A loop tryptophan is the most distinctive residue of this site on the target, the C-terminal part of a bacterial transcriptional regulatory protein. The binder is an antibody Fv whose heavy-chain CDR-H1 and CDR-H2 gather around that side chain.

Target sequence: MNYSVDYQPEPEISINDLIICPCYRSVYLSDQHVSLTTKEFDLLYFLARHPGWALTKEQIYEAVWGEDSFGSCHTVENTIYRLRKKIEKNASSPEFIHTLIGYGYKFVAA

Starting Fv: VH: QVQLQQSGTELKKPGASVKISCKATGYTITEFTMEWIKQRPGHGLEWIGEIMPALNLANYNENFKGKATFTANTSSNTVYMQLSSLTSEDSAVYYCARLDYDNNLGYWGQGTLVTVSA VL: DIVMTQSQKFMSTSVGDRVSVTCKASQNIKKYLAWYQEKPGQSPKTLIYSASKRASGVPDRFTGSASGTDFTLTITNVQSEDLAEYFCQQSRELPYTFGGGTKLEIK

A model of the two together, with the target as the first chain:
């Protein structure tokens, strides 16, 4: 049996009504385009590809910004805050990005 | 096309160690978590643990703490598992598998048979 | 640890039949349940994830369902190539755990 291997598009991530399209760096919520900054997208895409990991703010900063975590707590916190406002139906009771009080964050797959 | 190619069969004596490789093609290992699973006849499948190559972080099943150690080499796009202090109970087929976004193990290596001779 | 129980270790069926493989979780795992198929001489392959979603390339005759902590893989119109061992796995919390497996024989 011959299997013809075409270049596959980067797989989109679909979790409930959230869709993340990596090849276009596009995000949709309930079929509506969500405008994210470069770092908001990078953070979301990183977390969504590593569901269930309990990550500190410093670890997230290293993975997404690639730098020492010094001074990074506010950068990660601010980015998560803005991201939640755009993708969570209720940012105070998030569906996707959960706060681990005193530690950091965790992404929950649908 | 994503593929995971594991190293070949290992024949070892008790007390030795073994290092199993899992080379990824079709994606970059820093993009996803890699899982390790043990299969022994009559004992089913057992989760050994996982590695996040992007941050060089690992989670181990308590039953394998001190037994298994995960490492990654991003330049060769390869993840490794070392098993130490081998006993006959370590005789098994070992799989690497990529953890996808829905906690789906969408791609599996072909397995590596480790035999520890008594 | 969450214990996953597959009470039927062996099942025998015929081509064309309908068969159900069951799996019970020791606590609520929501939909974080996968089904794997392991054919003789091959590595495991994902059939179902998120309790009911078919993986790419999996025929429609494989369906997953859930009721509380009880999960079912149903195979309709069983084919000879369905000779395999079937495992459930929870991914709700670490350590991830597997059911003991169900070997399906086809007459």
């Amino acid at each position: 049996m011959n299997y013809s291997v075409d270049y596959q598009p980067e797989p989109e991530i679909s979790i409930n009504d959230l869709i993340i399209c990596p090849c276009y760096r596009s995000v949709y919520l309930s079929d509506q385009h969500v405008s994210l900054t470069t770092k908001e997208f990078d953070l979301l895409y990183f977390l969504a590809r590593h569901p269930g990991w309990a990550l500190t703010k410093e670890q997230i900063y290293e993975a997404v910004w690639g730098e020492d975590s010094f001074g990074s707590c506010h950068t990660v916190e601010n980015t998560i805050y803005r991201l939640r406002k755009k993708i969570e139906k209720n940012a105070s009771s998030p569906e996707f990005i959960h706060t681990l009080i005193g530690y950091g964050y965790k992404f929950v797959a649908a | 096309q994503v593929q995971l190619q594991q190293s070949g069969t290992e024949l070892k004596k008790p007390g030795a160690s073994v290092k199993i490789s899992c080379k990824a093609t079709g994606y970059t290992i820093t993009e996803f978590t890699m899982e390790w699973i043990k299969q022994r006849p009559g004992h089913g499948l057992e989760w050994i643990g996982e590695i996040m190559p992007a941050l060089n972080l690992a989670n181990y099943n308590e039953n394998f703490k001190g037994k298994a150690t995960f490492t990654a080499n991003t330049s060769s796009n390869t993840v490794y598992m070392q098993l130490s202090s081998l006993t006959s109970e370590d005789s098994a087929v070992y799989y690497c598998a990529r953890l996808d976004y829905d906690n789906n193990l969408g791609y599996w290596g072909q397995g590596t048979l480790v035999t520890v001779s008594a | 640890d969450i214990v996953m129980t597959q009470s039927q270790k062996f099942m025998s069926t015929s081509v064309g039949d309908r068969v159900s493989v069951t799996c019970k979780a020791s606590q609520n795992i929501k939909k974080y349940l996968a089904w794997y198929q392991e054919k003789p001489g091959q590595s495991p392959k994902t059939l179902i994830y998120s309790a009911s979603k078919r993986a790419s390339g999996v025929p429609d005759r494989f369906t997953g369902s859930a009721s509380g902590t009880d999960f079912t893989l149903t195979i309709t119109n069983v084919q000879s190539e369905d000779l395999a061992e079937y495992f459930c796995q929870q991914s709700r919390e670490l350590p991830y755990t597997f059911g003991g497996g169900t070997k399906l024989e086809i007459k």

All structures and binding outcomes here are computed predictions, and none is an experimental measurement. Residues are numbered sequentially along each chain, not by an antibody scheme. Each variant is built on and compared with the reference, the best design so far.

## Heavy-chain E31G

E31G in CDR-H1 ranks better than the starting design and becomes the reference. Both residues make a backbone hydrogen bond to target R49, so the contacts do not explain the gain. Glycine may let the loop settle more easily while shedding a side chain that this bond does not need.

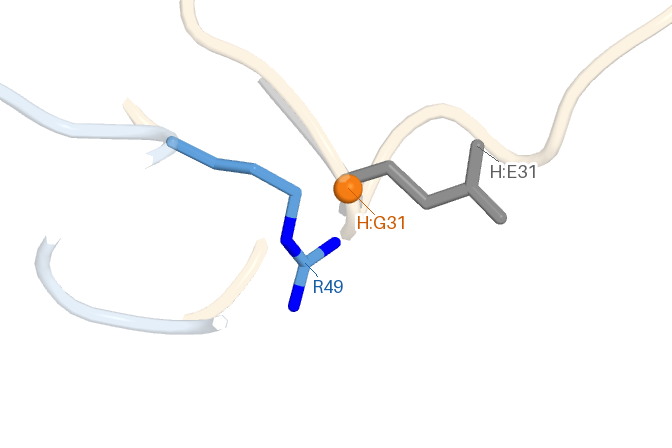
Heavy-chain E31G beside target R49, with the old side chain gray, the new residue orange and the target blue. Only one of the repeated predictions is pictured each time, with dashes for its possible hydrogen bonds; a bond that most other predictions lack is treated as absent in the text.

## Heavy-chain A54L

Predicted binding is stronger with A54L in CDR-H2, and the substitution is kept. Alanine only grazes target F46, whereas leucine packs against both F46 and A63, plausibly filling a hydrophobic patch on the target's helices. Heavy-chain M52 also gains contact with F46, and heavy-chain T33 adds a hydrogen bond to target H50.

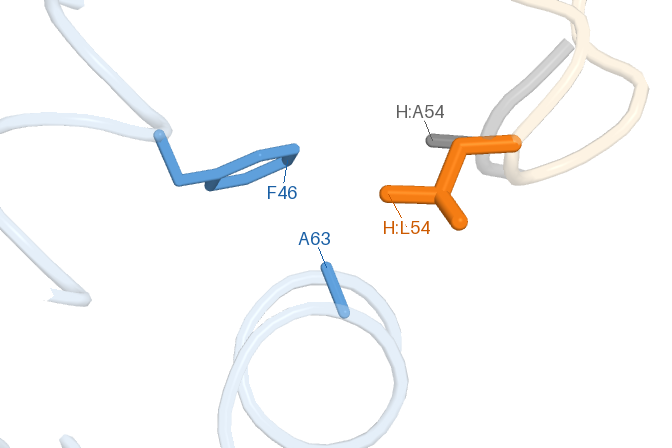
Heavy-chain A54L with target F46 and A63.

## Heavy-chain I51L

I51L in CDR-H2 ranks about level with the reference and is not adopted. Either isomer makes only marginal contact with target W53, the loop tryptophan. The hydrogen bond from heavy-chain T33 to target H50 disappears without evident cost.

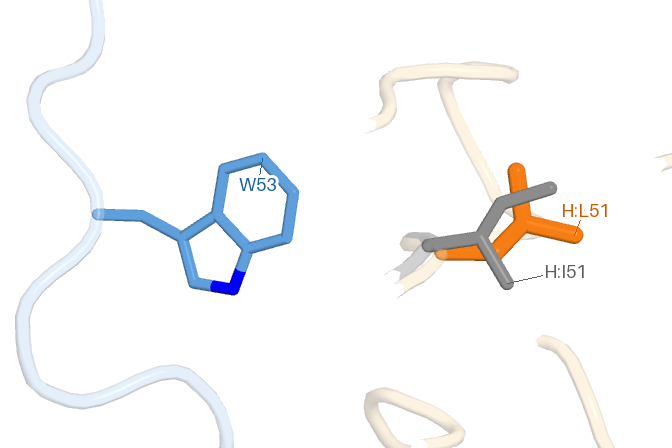
Heavy-chain I51L near target W53.

## Heavy-chain E50W, I51Y and R98D

Combining E50W and I51Y in CDR-H2 with R98D in CDR-H3 gives a variant that ranks worse and is set aside. In the reference, E50 rests against target W53 and R98 forms a salt bridge with target E10. The variant docks differently: W50 only brushes target S72, and neither Y51 nor D98 holds a contact. Reversing the charge opposite E10 and adding bulk beside W53 are both plausible causes, but their effects cannot be separated.

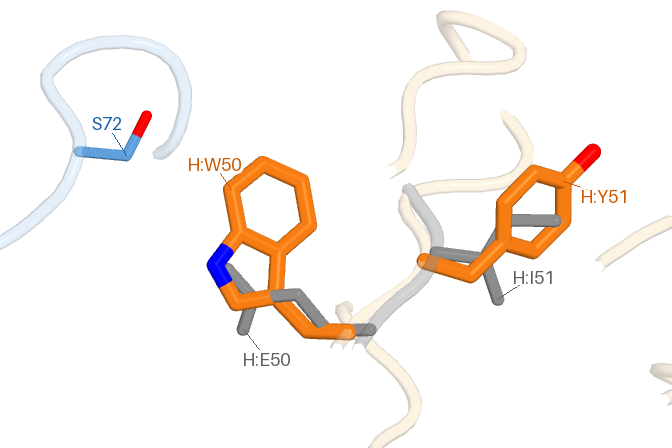
Heavy-chain E50W and I51Y with target S72, the old binder superposed on the new pose.

## Heavy-chain I29F and F32Q, light-chain Y32Q

With I29F and F32Q in CDR-H1 and Y32Q in CDR-L1, the design comes out far behind in the prediction, and the reference stands. Heavy-chain F32 packs against target E10 and R49, while light-chain Y32 lies on target A109 and A110 and hydrogen-bonds to their backbone. The glutamines only skim E10 and A109, respectively. Heavy-chain position 29 has no stable target contact in either form.

Heavy-chain T33 also loses target W53, and heavy-chain M52 loses target L55, although light-chain R92 gains a hydrogen bond to the A110 backbone. Reduced nonpolar packing is a likely cause, but no single substitution can be blamed.

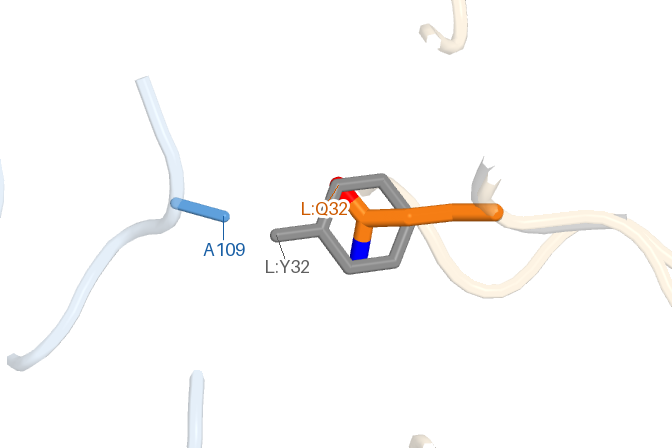
Light-chain Y32Q with target A109, the old binder superposed on the new pose.

## Heavy-chain L54Y

L54Y in CDR-H2 ranks far worse and is discarded. The variant cannot be placed reliably on the target, so its contacts are unknown. With leucine ahead of both alanine and tyrosine, the patch at target F46 and A63 appears to suit a medium-sized aliphatic side chain.

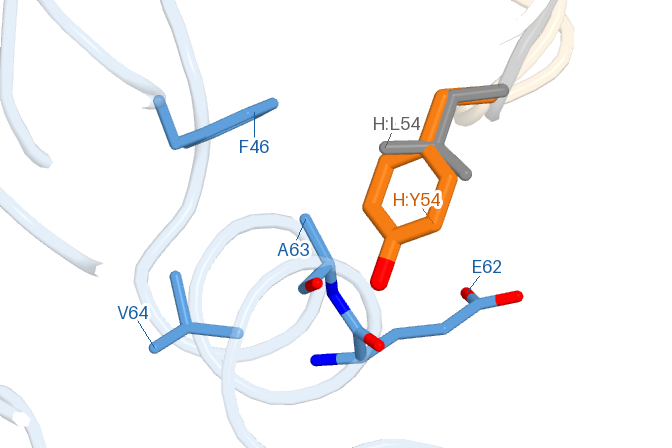
Heavy-chain L54Y overlaid on the reference pose, with target F46, E62, A63 and V64.

## Heavy-chain L55Y

Predicted binding is far weaker for L55Y, also in CDR-H2, so leucine stays. It lies along a target helix at Q59, E62 and A63, whereas the tyrosine variant has no dependable docking geometry. The larger ring may not fit against this surface.

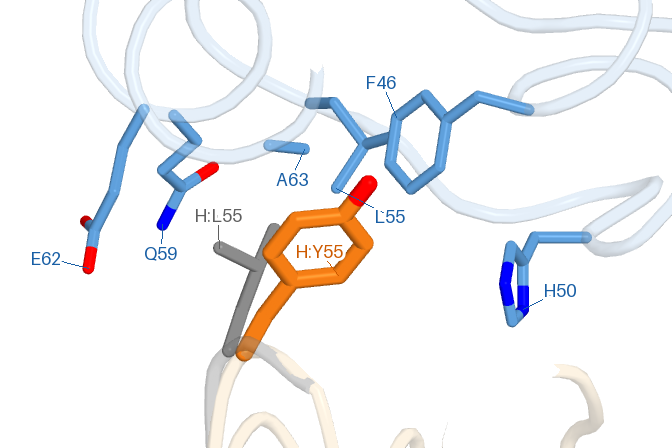
Heavy-chain L55Y overlaid on the reference pose, with target residues including Q59, E62 and A63.

## Heavy-chain G31D

G31D in CDR-H1 falls far behind in the prediction, and glycine is retained. An aspartate might seem a natural partner for target R49, but the modelled complex becomes too uncertain to show whether even the backbone hydrogen bond survives. Both acidic residues trail glycine, suggesting that small size or backbone freedom matters more here than complementary charge.

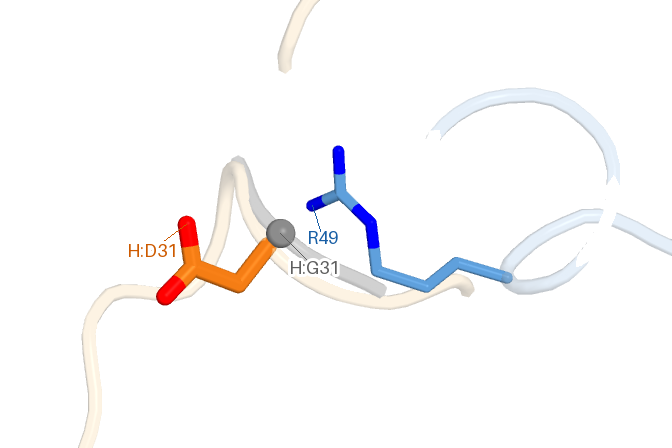
Heavy-chain G31D overlaid on the reference pose, with target R49.

## Heavy-chain T33S

The CDR-H1 substitution T33S ranks far worse and is dropped. Threonine hydrogen-bonds to target H50 and W53 and packs against the tryptophan, while the serine variant yields no trustworthy pose. Because serine keeps the hydroxyl, the missing methyl group may be what supplies packing or orients those bonds.

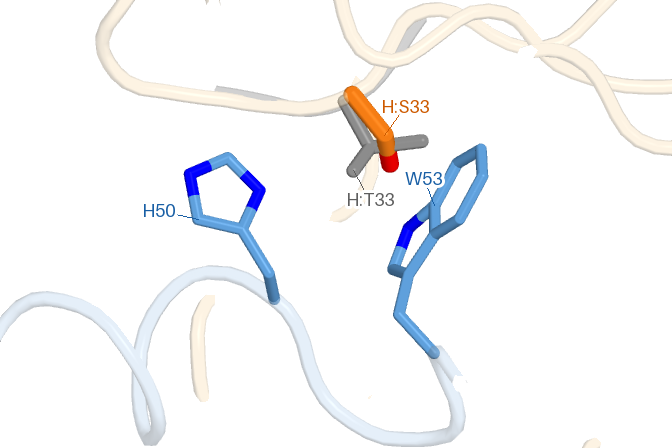
Heavy-chain T33S overlaid on the reference pose, with target H50 and W53.

## Heavy-chain L57F

L57F in CDR-H2 makes predicted binding much weaker and is not kept. Leucine sits against target W53 and Q59, but with phenylalanine the placement of the Fv is uncertain. Hydrophobicity alone seems insufficient, and the rigid ring may be a poor match in shape.

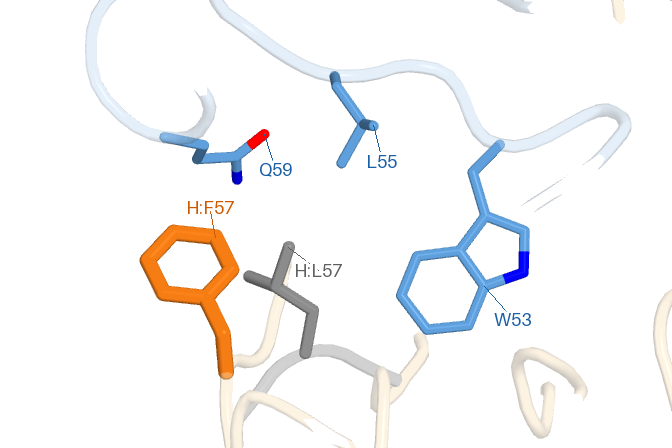
Heavy-chain L57F with target W53, L55 and Q59.

## Heavy-chain Y107R

The ranking is essentially unchanged by Y107R in CDR-H3, and the reference keeps tyrosine. Neither side chain engages the target consistently, which probably explains why the added charge matters little.

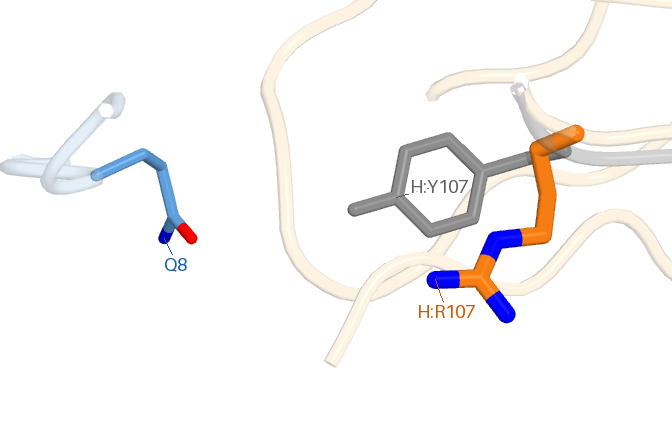
Heavy-chain Y107R with target Q8.

## Heavy-chain D102H

D102H in CDR-H3 comes out ahead in the prediction and is carried forward. Aspartate has no lasting target contact, whereas histidine hydrogen-bonds to the backbone of target S14, in a strand. Heavy-chain Y101 gains a backbone-to-backbone bond with S14, and heavy-chain N103 now packs against target I15 and A109. Histidine can donate a hydrogen bond where a charged aspartate cannot, which may help draw the loop onto the strand.

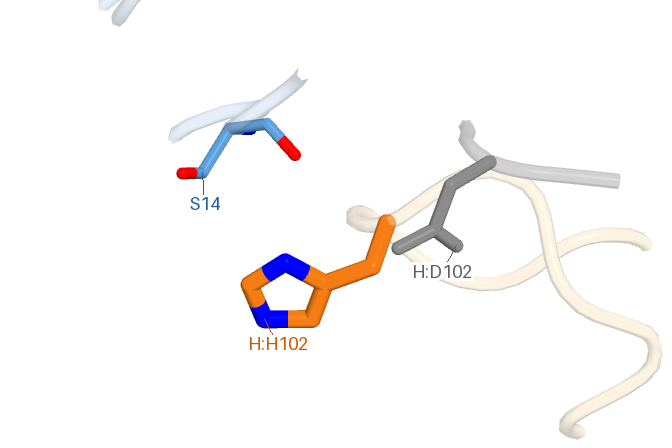
Heavy-chain D102H with target S14.

## Heavy-chain L57R

With L57R in CDR-H2, the design ranks far worse, and leucine remains. No reliable pose emerges to show what replaces the packing against target W53 and Q59. Since a long, charged side chain and an aromatic one both fare badly, this position appears to favor leucine's compact aliphatic shape.

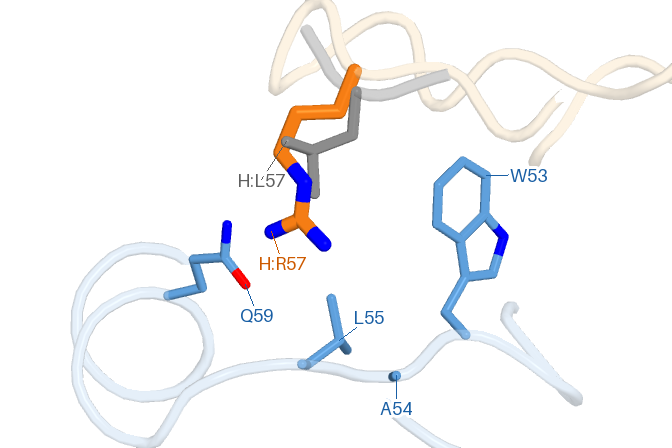
Heavy-chain L57R overlaid on the reference pose, with target W53, A54, L55 and Q59.

## Heavy-chain A58T and N103A, light-chain Y32L

Together, A58T in CDR-H2, N103A in CDR-H3 and Y32L in CDR-L1 strengthen predicted binding, and all three enter the reference. Heavy-chain position 58 stays at the fringe of target W53. Heavy-chain A103 keeps the asparagine's contact with target P51 but gives up I15 and A109. Light-chain L32 still packs against target A109 and A110, without tyrosine's hydrogen bond to the A109 backbone.

Heavy-chain Y101 gains packing against target R49 and loses its backbone bond to target S14. A better-seated CDR-H3 may outweigh the lost hydrogen bonds, but the gain cannot be assigned to any one substitution.

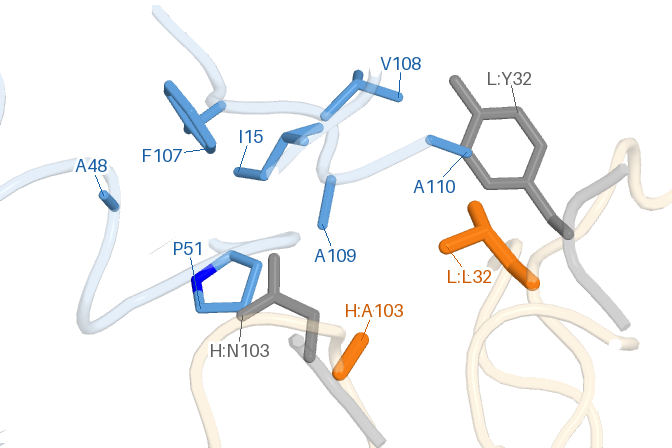
Light-chain Y32L and heavy-chain N103A with target residues including I15, P51, A109 and A110.

## Heavy-chain G26P

G26P in CDR-H1 leaves predicted binding about the same and is not taken up. Glycine lightly touches target D6, Y7 and Q8, while proline packs against Q8. Closer contact with this loop brings no apparent benefit.

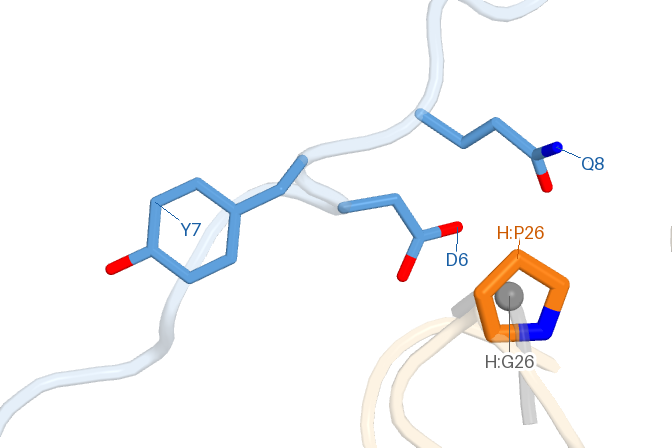
Heavy-chain G26P with target D6, Y7 and Q8.

## Final design and target preferences

The best design carries heavy-chain E31G, A54L, A58T, D102H and N103A, plus light-chain Y32L. It ranks far better than the start, and its interface is predicted with confidence.

Final Fv: VH: QVQLQQSGTELKKPGASVKISCKATGYTITGFTMEWIKQRPGHGLEWIGEIMPLLNLTNYNENFKGKATFTANTSSNTVYMQLSSLTSEDSAVYYCARLDYHANLGYWGQGTLVTVSA VL: DIVMTQSQKFMSTSVGDRVSVTCKASQNIKKLLAWYQEKPGQSPKTLIYSASKRASGVPDRFTGSASGTDFTLTITNVQSEDLAEYFCQQSRELPYTFGGGTKLEIK

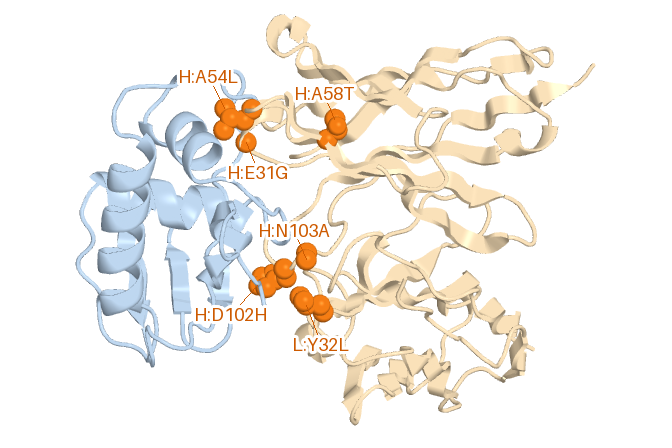
The final complex, with the target pale blue, the binder pale orange and side chains that differ from the start as orange spheres.

The predictions favor a close fit around target W53, formed by heavy-chain T33, E50, M52, L57 and N59. Threonine is preferred at heavy-chain position 33, and leucine at 54, 55 and 57, where it covers the surface from target W53 to the neighboring helices. Glycine is favored at heavy-chain position 31, where the backbone binds target R49.

In CDR-H3, the predictions favor histidine at 102 for bonding to the target S14 backbone. The best design also has heavy-chain Y101 hydrogen-bonded to target E10 and Y45, and heavy-chain L99 and A103 against target P51. Evidence for a positive heavy-chain residue 98 opposite E10, an aromatic heavy-chain residue 32 and a hydrophobic light-chain residue 32 comes only from combined substitutions.

On the heavy chain, the predictions argue against aromatic rings in place of the CDR-H2 leucines, arginine at 57, serine at 33 and acidic side chains at 31.